The target is a carbonic anhydrase from Corallococcus, or possibly one domain of it. Its site consists of strands rich in aromatic and aliphatic side chains, bordered by loops that carry prolines and charged residues.

Target sequence: MGRLWDYSSTHSRLAIEWNVQGERPAYLVLLGCSDIRMPTVWVAESPCVRAEGEGFVFTDKDVQIVFMYEFQFREDYHR

Starting minibinder, 74 residues: MSPAERLNAFFREHMGEPPDEIKRKLRALLDSLPPENAELREAIKREIPKAPFGVEIYFAAMRVARSFGYEPPN

The predicted pose of the binder on its target:
Amino acid sequence: MGRLWDYSSTHSRLAIEWNVQGERPAYLVLLGCSDIRMPTVWVAESPCVRAEGEGFVFTDKDVQIVFMYEFQFREDYHR
Amino acid sequence: MSPAERLNAFFREHMGEPPDEIKRKLRALLDSLPPENAELREAIKREIPKAPFGVEIYFAAMRVARSFGYEPPN
């Protein structure tokens, strides 16, 4: 299950909360987002990050997020 | 380079590949770790079959590394 957790337009930083059954949530943080197409909550099917041009694209079905700098795993995320 | 730093570099390079290729290359990376990392190697290997996609493989590996006290660069 993926959820929009936080977005900072000033820093172009997007945090996605990932709920895994039986575990604490984890967060995928995307830095340098330039095109964000996502619902606020969705069921993950085949989430993937791939290199494209000089940046990256996150995809999961109809979810698509273009970002330039990096992606990070975090176990905590303070809004 | 610490194991967590090696894992981060690995996923920056390979996250977008098909899941089976990520797992194969991740197993090869884990097998290259020195003997003092044997417990970390085996712990991550136990989680690989459970993860169906690149993002979940990444989370599983990094969560195990943090449980061993390794700090990933951020």
């Amino acid at each position: 299950m993926g959820r929009l957790w936080d977005y900072s337009s000033t820093h172009s930083r997007l945090a996605i909360e990932w709920n895994v059954q039986g575990e604490r949530p984890a967060y995928l943080v995307l830095l340098g987002c330039s095109d964000i197409r996502m619902p606020t909550v969705w069921v993950a099917e085949s989430p993937c990050v791939r290199a494209e041009g000089e940046g990256f694209v996150f995809t999961d079905k109809d979810v698509q997020i273009v970002f330039m700098y990096e992606f990070q795993f975090r176990e905590d995320y303070h809004r | 380079m610490s194991p967590a730093e090696r894992l981060n570099a690995f996923f920056r390079e390979h996250m977008g590949e098909p899941p089976d290729e990520i797992k194969r290359k991740l197993r090869a990376l884990l097998d290259s770790l020195p003997p003092e990392n044997a417990e970390l190697r085996e712990a991550i290997k136990r989680e690989i079959p459970k993860a169906p996609f690149g993002v979940e493989i990444y989370f599983a590996a990094m969560r195990v590394a943090r449980s061993f006290g390794y700090e990933p660069p951020n």

Every structure and binding outcome described here is computed, not measured.

## Step 1: N8Q

Binder N8, in helix 1, has no stable contact with the target. Should N8Q be made, recognition of the target is predicted to improve greatly. Q8 hydrogen bonds to the backbone of target F71, and binder R12 gains packing against target F56. The extra methylene probably lets the amide reach the strand. This variant becomes the current lead.

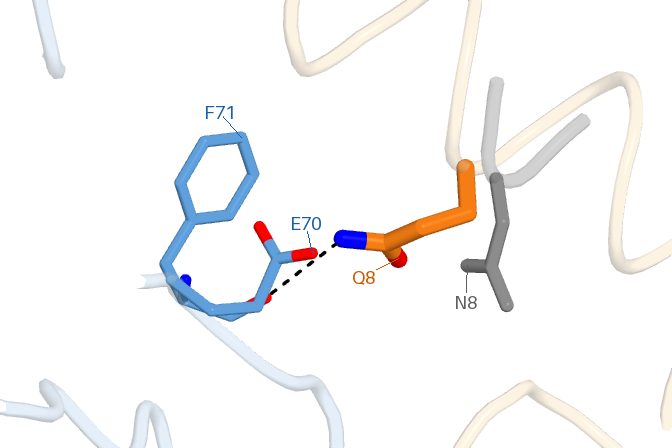
N8Q near target E70 and F71, with the old side chain gray, the new one orange and target residues blue. Only one of the repeated predictions is pictured each time, with dashes for its possible hydrogen bonds; the text follows the consensus of the predictions, so the two can differ.

## Step 2: G54A

Binder G54, in helix 4, only grazes target P47. The short version for G54A: likely no change in predicted binding. The new methyl meets target C48, but binder V55 loses its own contact there, so the effects may cancel. G54 stays.

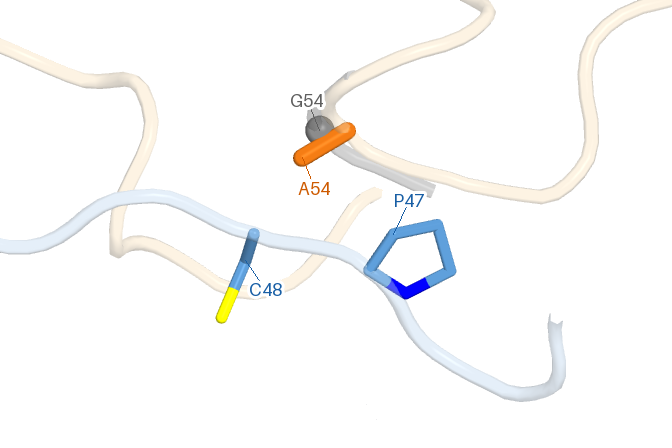
G54A beside target P47 and C48.

## Step 3: Q8K and G16K

Binder Q8 bonds to the backbone of target F71, while loop residue G16 pairs backbone to backbone with target V49. With both replaced by lysine, the binder is predicted to be far looser than the current lead. No reliable bound arrangement emerges. Losing the amide or crowding the loop could be responsible, and both replacements are dropped.

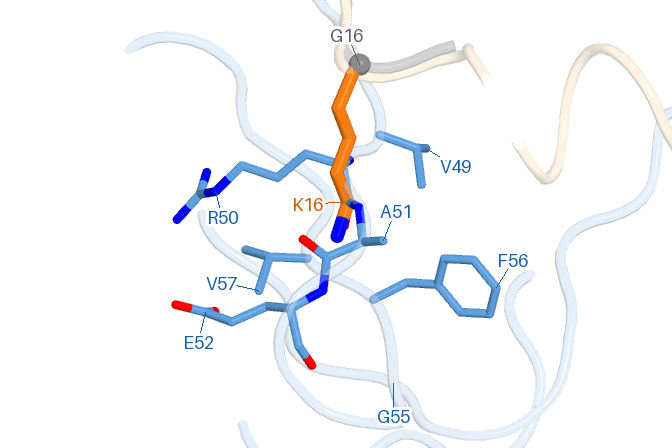
G16K laid onto the earlier pose, near target V49, R50 and A51.

## Step 4: F11Y

Binder F11, in helix 1, rests against target F71. F11Y is predicted to be strongly unfavorable for binding. The variant cannot be placed with confidence, perhaps because the added hydroxyl would be buried without a polar partner. F11 stays.

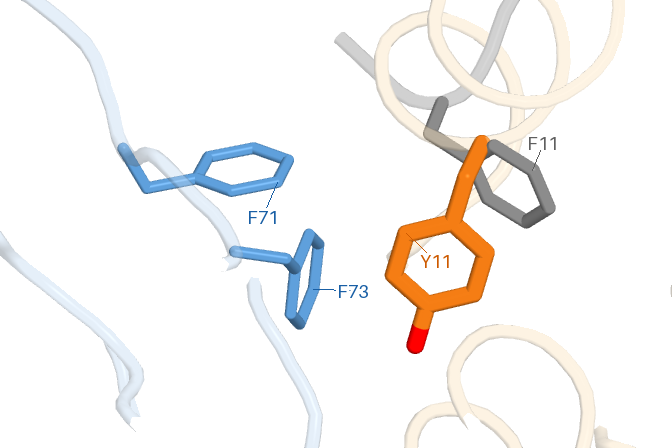
F11Y with target F71 and F73.

## Step 5: N74G

The binder's last residue, N74, lies against target Q72 and hydrogen bonds to it. Should N74G be made, recognition is expected to continue about unaltered. Glycine merely brushes target Q72 and R74, suggesting that the bond at this chain end contributes little. The current lead keeps N74.

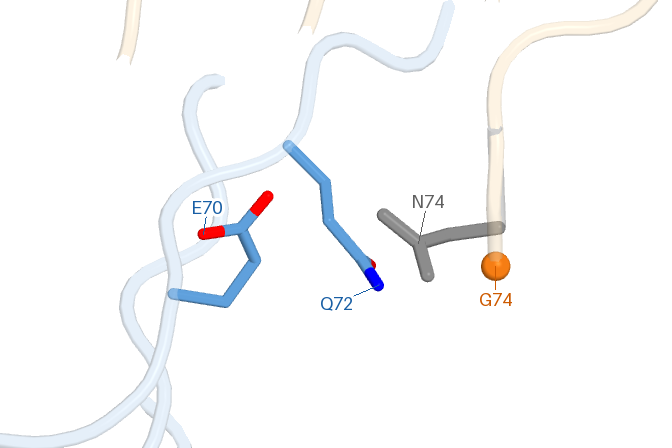
N74G near target E70 and Q72.

## Step 6: Q8R

Binder Q8 supplies a hydrogen bond to the backbone of target F71. The short version for Q8R: worse predicted binding. Arginine finds no lasting partner, and binder R12 loses its salt bridge to target E70. A second positive charge one helical turn away may disturb R12. Q8 is retained.

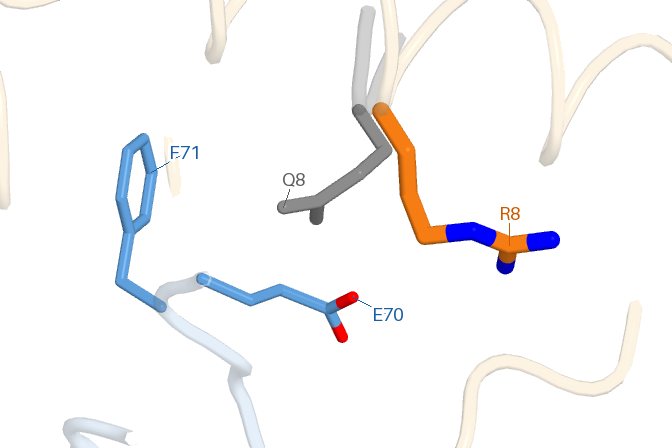
Q8R near target E70 and F71.

## Step 7: R12K and E56P

Binder R12, in helix 1, touches target F56, bonds to the backbone of Y69 and forms a salt bridge with E70. Binder E56, in helix 4, skims target W18 and P47. The double replacement is modelled as far looser than the current lead, with no dependable pose. Lysine lacks arginine's broad bonding group and proline can distort a helix, so either could be the cause. Neither is kept.

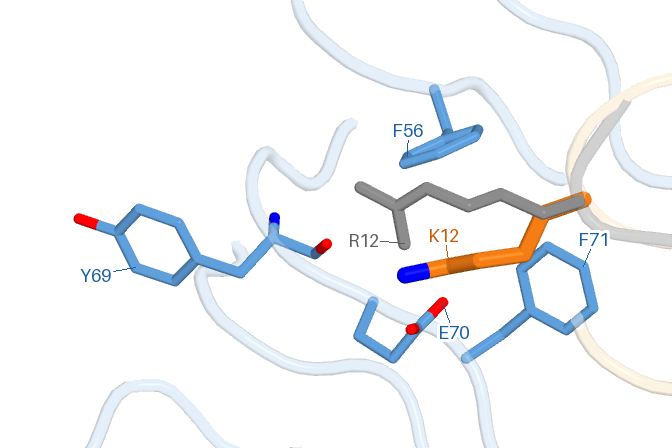
R12K laid onto the earlier pose, with target F56, Y69, E70 and F71.

## Step 8: V55T and E56D

Binder V55, in helix 4, nestles against target P47 and C48 and shares a backbone hydrogen bond with P47. Binder E56 hardly reaches the target. Together, V55T and E56D are predicted to be unfavorable for binding. T55 retains only the packing against P47, and D56 has no persistent contact. A hydroxyl may suit this nonpolar patch poorly, though aspartate could also weaken the helix. Both are discarded.

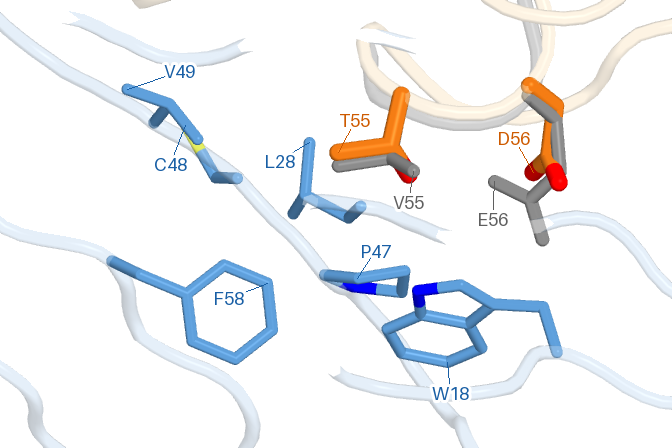
V55T and E56D near target W18, P47 and C48.

## Step 9: F53M

Binder loop residue F53 lies across target E45, S46 and P47. Should F53M be made, predicted recognition deteriorates sharply. The variant has no trustworthy placement, leaving no contacts to explain the loss, and it is set aside.

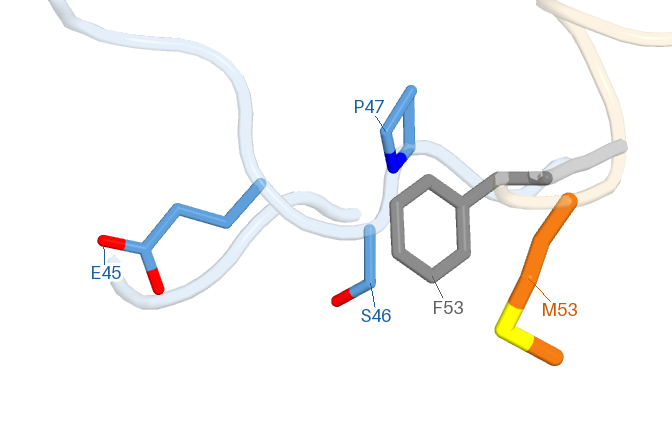
F53M beside target E45, S46 and P47.

## Step 10: F53T

Threonine now replaces the same binder ring over target E45, S46 and P47. The short version for F53T: better predicted binding. T53 still touches S46 and P47, while binder M15 gains target C48 and binder F59 gains target Y27. In exchange, binder R12 loses its bond to target Y69, and binder V55 loses target C48.

Because methionine fares so badly, removing the ring is not a sufficient explanation. A short, branched, polar side chain may settle this loop particularly well. The current lead now carries N8Q and F53T.

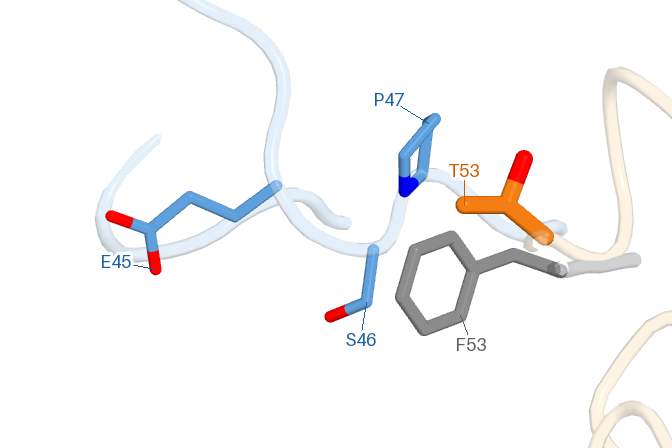
F53T beside target E45, S46 and P47.

## Step 11: M15F

Binder loop residue M15 fits among target C48, V49 and F71. With M15F, the binder is expected to be far looser than the current lead. No convincing complex forms, possibly because a rigid ring cannot follow the space that flexible methionine fills. M15 stays.

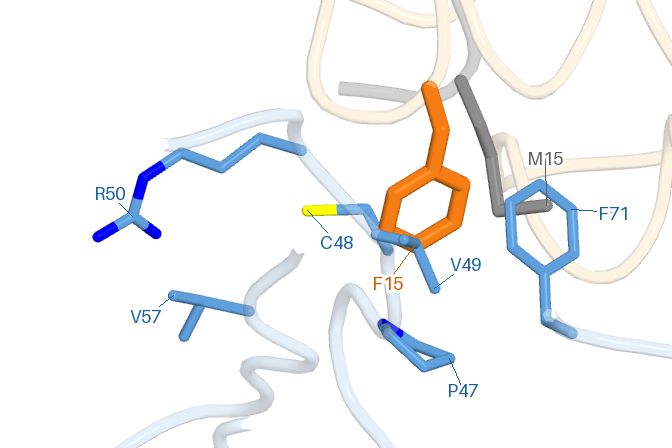
M15F laid onto the earlier pose, among target C48, V49 and F71.

## Step 12: R63K

Binder R63, in helix 4, leans on target F73 and forms a salt bridge with E75. R63K is predicted to be neutral for binding. Lysine keeps the F73 contact but loses the bridge, which may be dispensable because binder R66 can also pair with target E75. The current lead keeps R63.

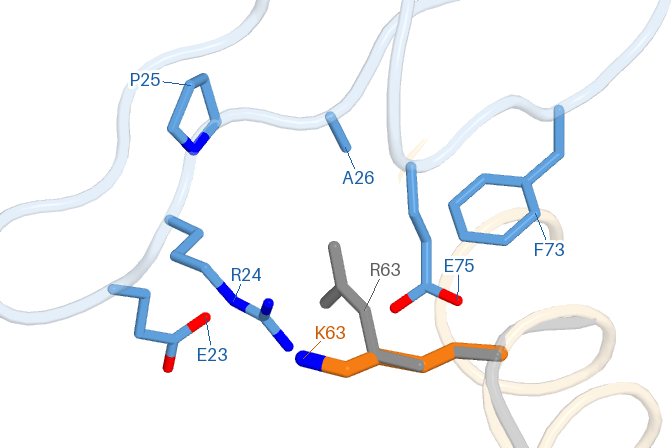
R63K near target R24, F73 and E75.

## Step 13: M15K and R63Y

Binder M15 contacts target C48, V49 and F71, and binder R63 contacts target F73 and E75. Should M15K and R63Y be made, recognition is predicted to deteriorate severely. The bound position becomes uncertain. Burying a charge at position 15 is a plausible cause, but the tyrosine is not tested alone. Neither replacement is kept.

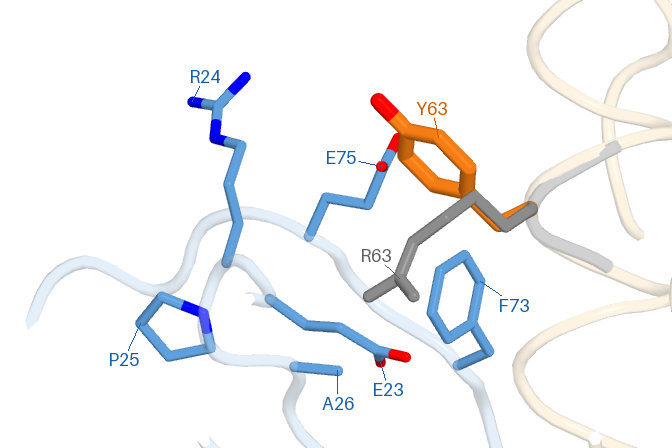
R63Y laid onto the earlier pose, near target R24, F73 and E75.

## Step 14: R12L

In the current lead, binder R12 lies against target F56, E70 and F71 and pairs with the charge of E70. The short version for R12L: worse predicted binding. Leucine still touches E70 and F71 but gives up F56 and the salt bridge. Hydrogen bonds from binder Q8 to target E70 and from binder V55 to target P47 also vanish, as does the contact of binder M15 with target C48. Arginine seems to help seat the wider interface, and it stays.

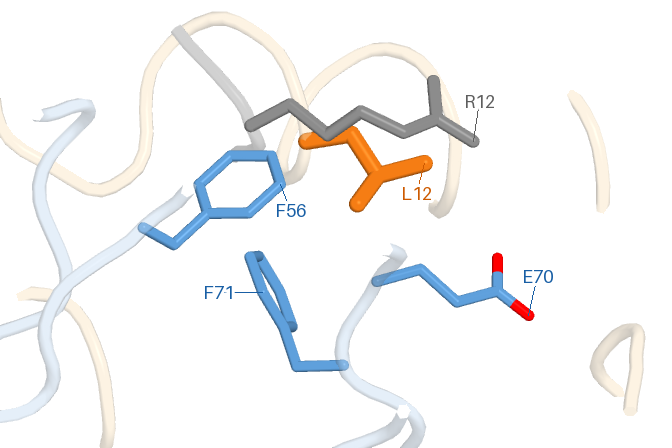
R12L with target F56, E70 and F71.

## Step 15: E21V

Binder E21, in helix 2, makes no sustained contact with the target. With E21V, predicted binding is on par with the current lead. Valine does not engage the target either, which probably explains the indifference. E21 stays.

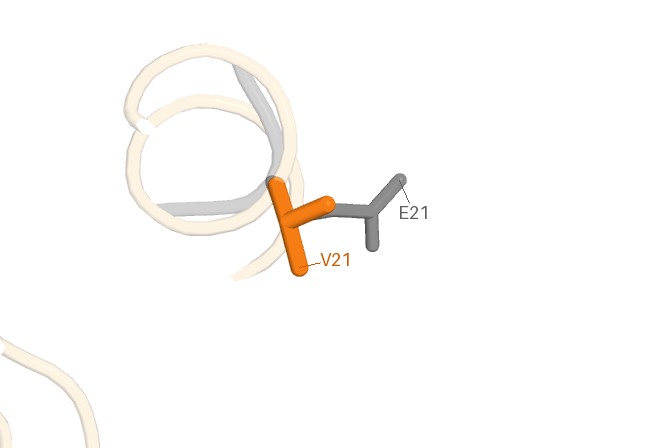
E21V, with no target residue close enough to draw.

## Step 16: S2N and V55L

Binder S2, in the opening loop, has no regular target partner. Binder V55 touches target W18 and P47 and bonds to the backbone of P47. Together, S2N and V55L are predicted to be favorable for binding. N2 remains unengaged, while L55 keeps valine's contacts and adds target L28. Binder Y58 gives up L28, and binder F59 gives up target Y27. Leucine plausibly fills the nonpolar patch better, although its effect is not separated from that of S2N. Both are carried forward.

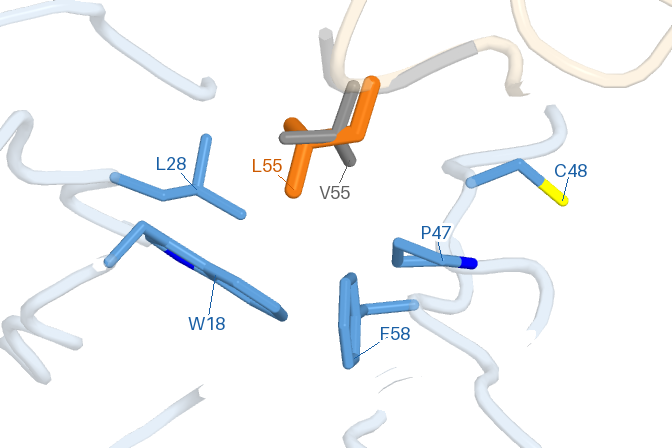
V55L among target W18, L28 and P47.

## What this target wants

The best design overall combines S2N, N8Q, F53T and V55L. It is predicted to bind far better than the start, with a confidently modelled interface.

Final sequence: MNPAERLQAFFREHMGEPPDEIKRKLRALLDSLPPENAELREAIKREIPKAPTGLEIYFAAMRVARSFGYEPPN

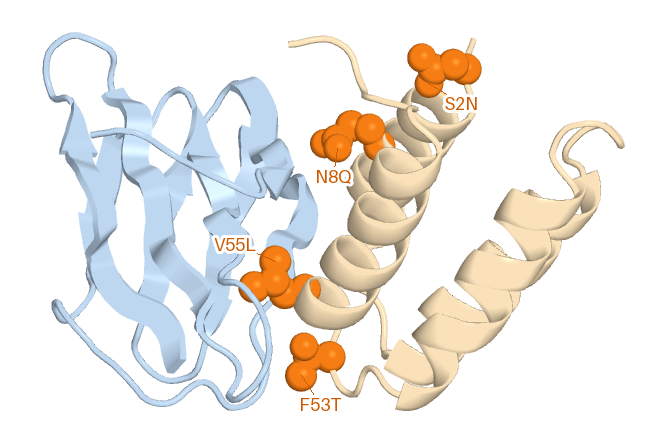
The final complex, with the target pale blue, the binder pale orange and side chains that differ from the start as orange spheres.

Around target E70 and F71, the predictions favor precise polar contacts beside close nonpolar packing. On the binder, that means glutamine at 8 for hydrogen bonding, phenylalanine at 11, and arginine at 12 for its salt bridge. In the following loop they favor flexible, nonpolar M15, next to G16, whose backbone pairs with target V49.

Near target P47, they favor threonine at binder position 53 and a nonpolar side chain at 55, with leucine in the best design. Binder Y58, F59 and M62 cover target F73, and F59 also reaches target W18, A26 and L28, though these binder positions are never varied. Binder R63 and R66 offer positive charge to target E75, and lysine is tolerated at 63.

The predictions disfavor arginine at binder position 8, tyrosine at 11, leucine at 12, phenylalanine at 15 and methionine at 53. They also disfavor Q8K with G16K, R12K with E56P, V55T with E56D, and M15K with R63Y, each judged only as a pair. The replacements tried at 21, 54 and 74 make little predicted difference.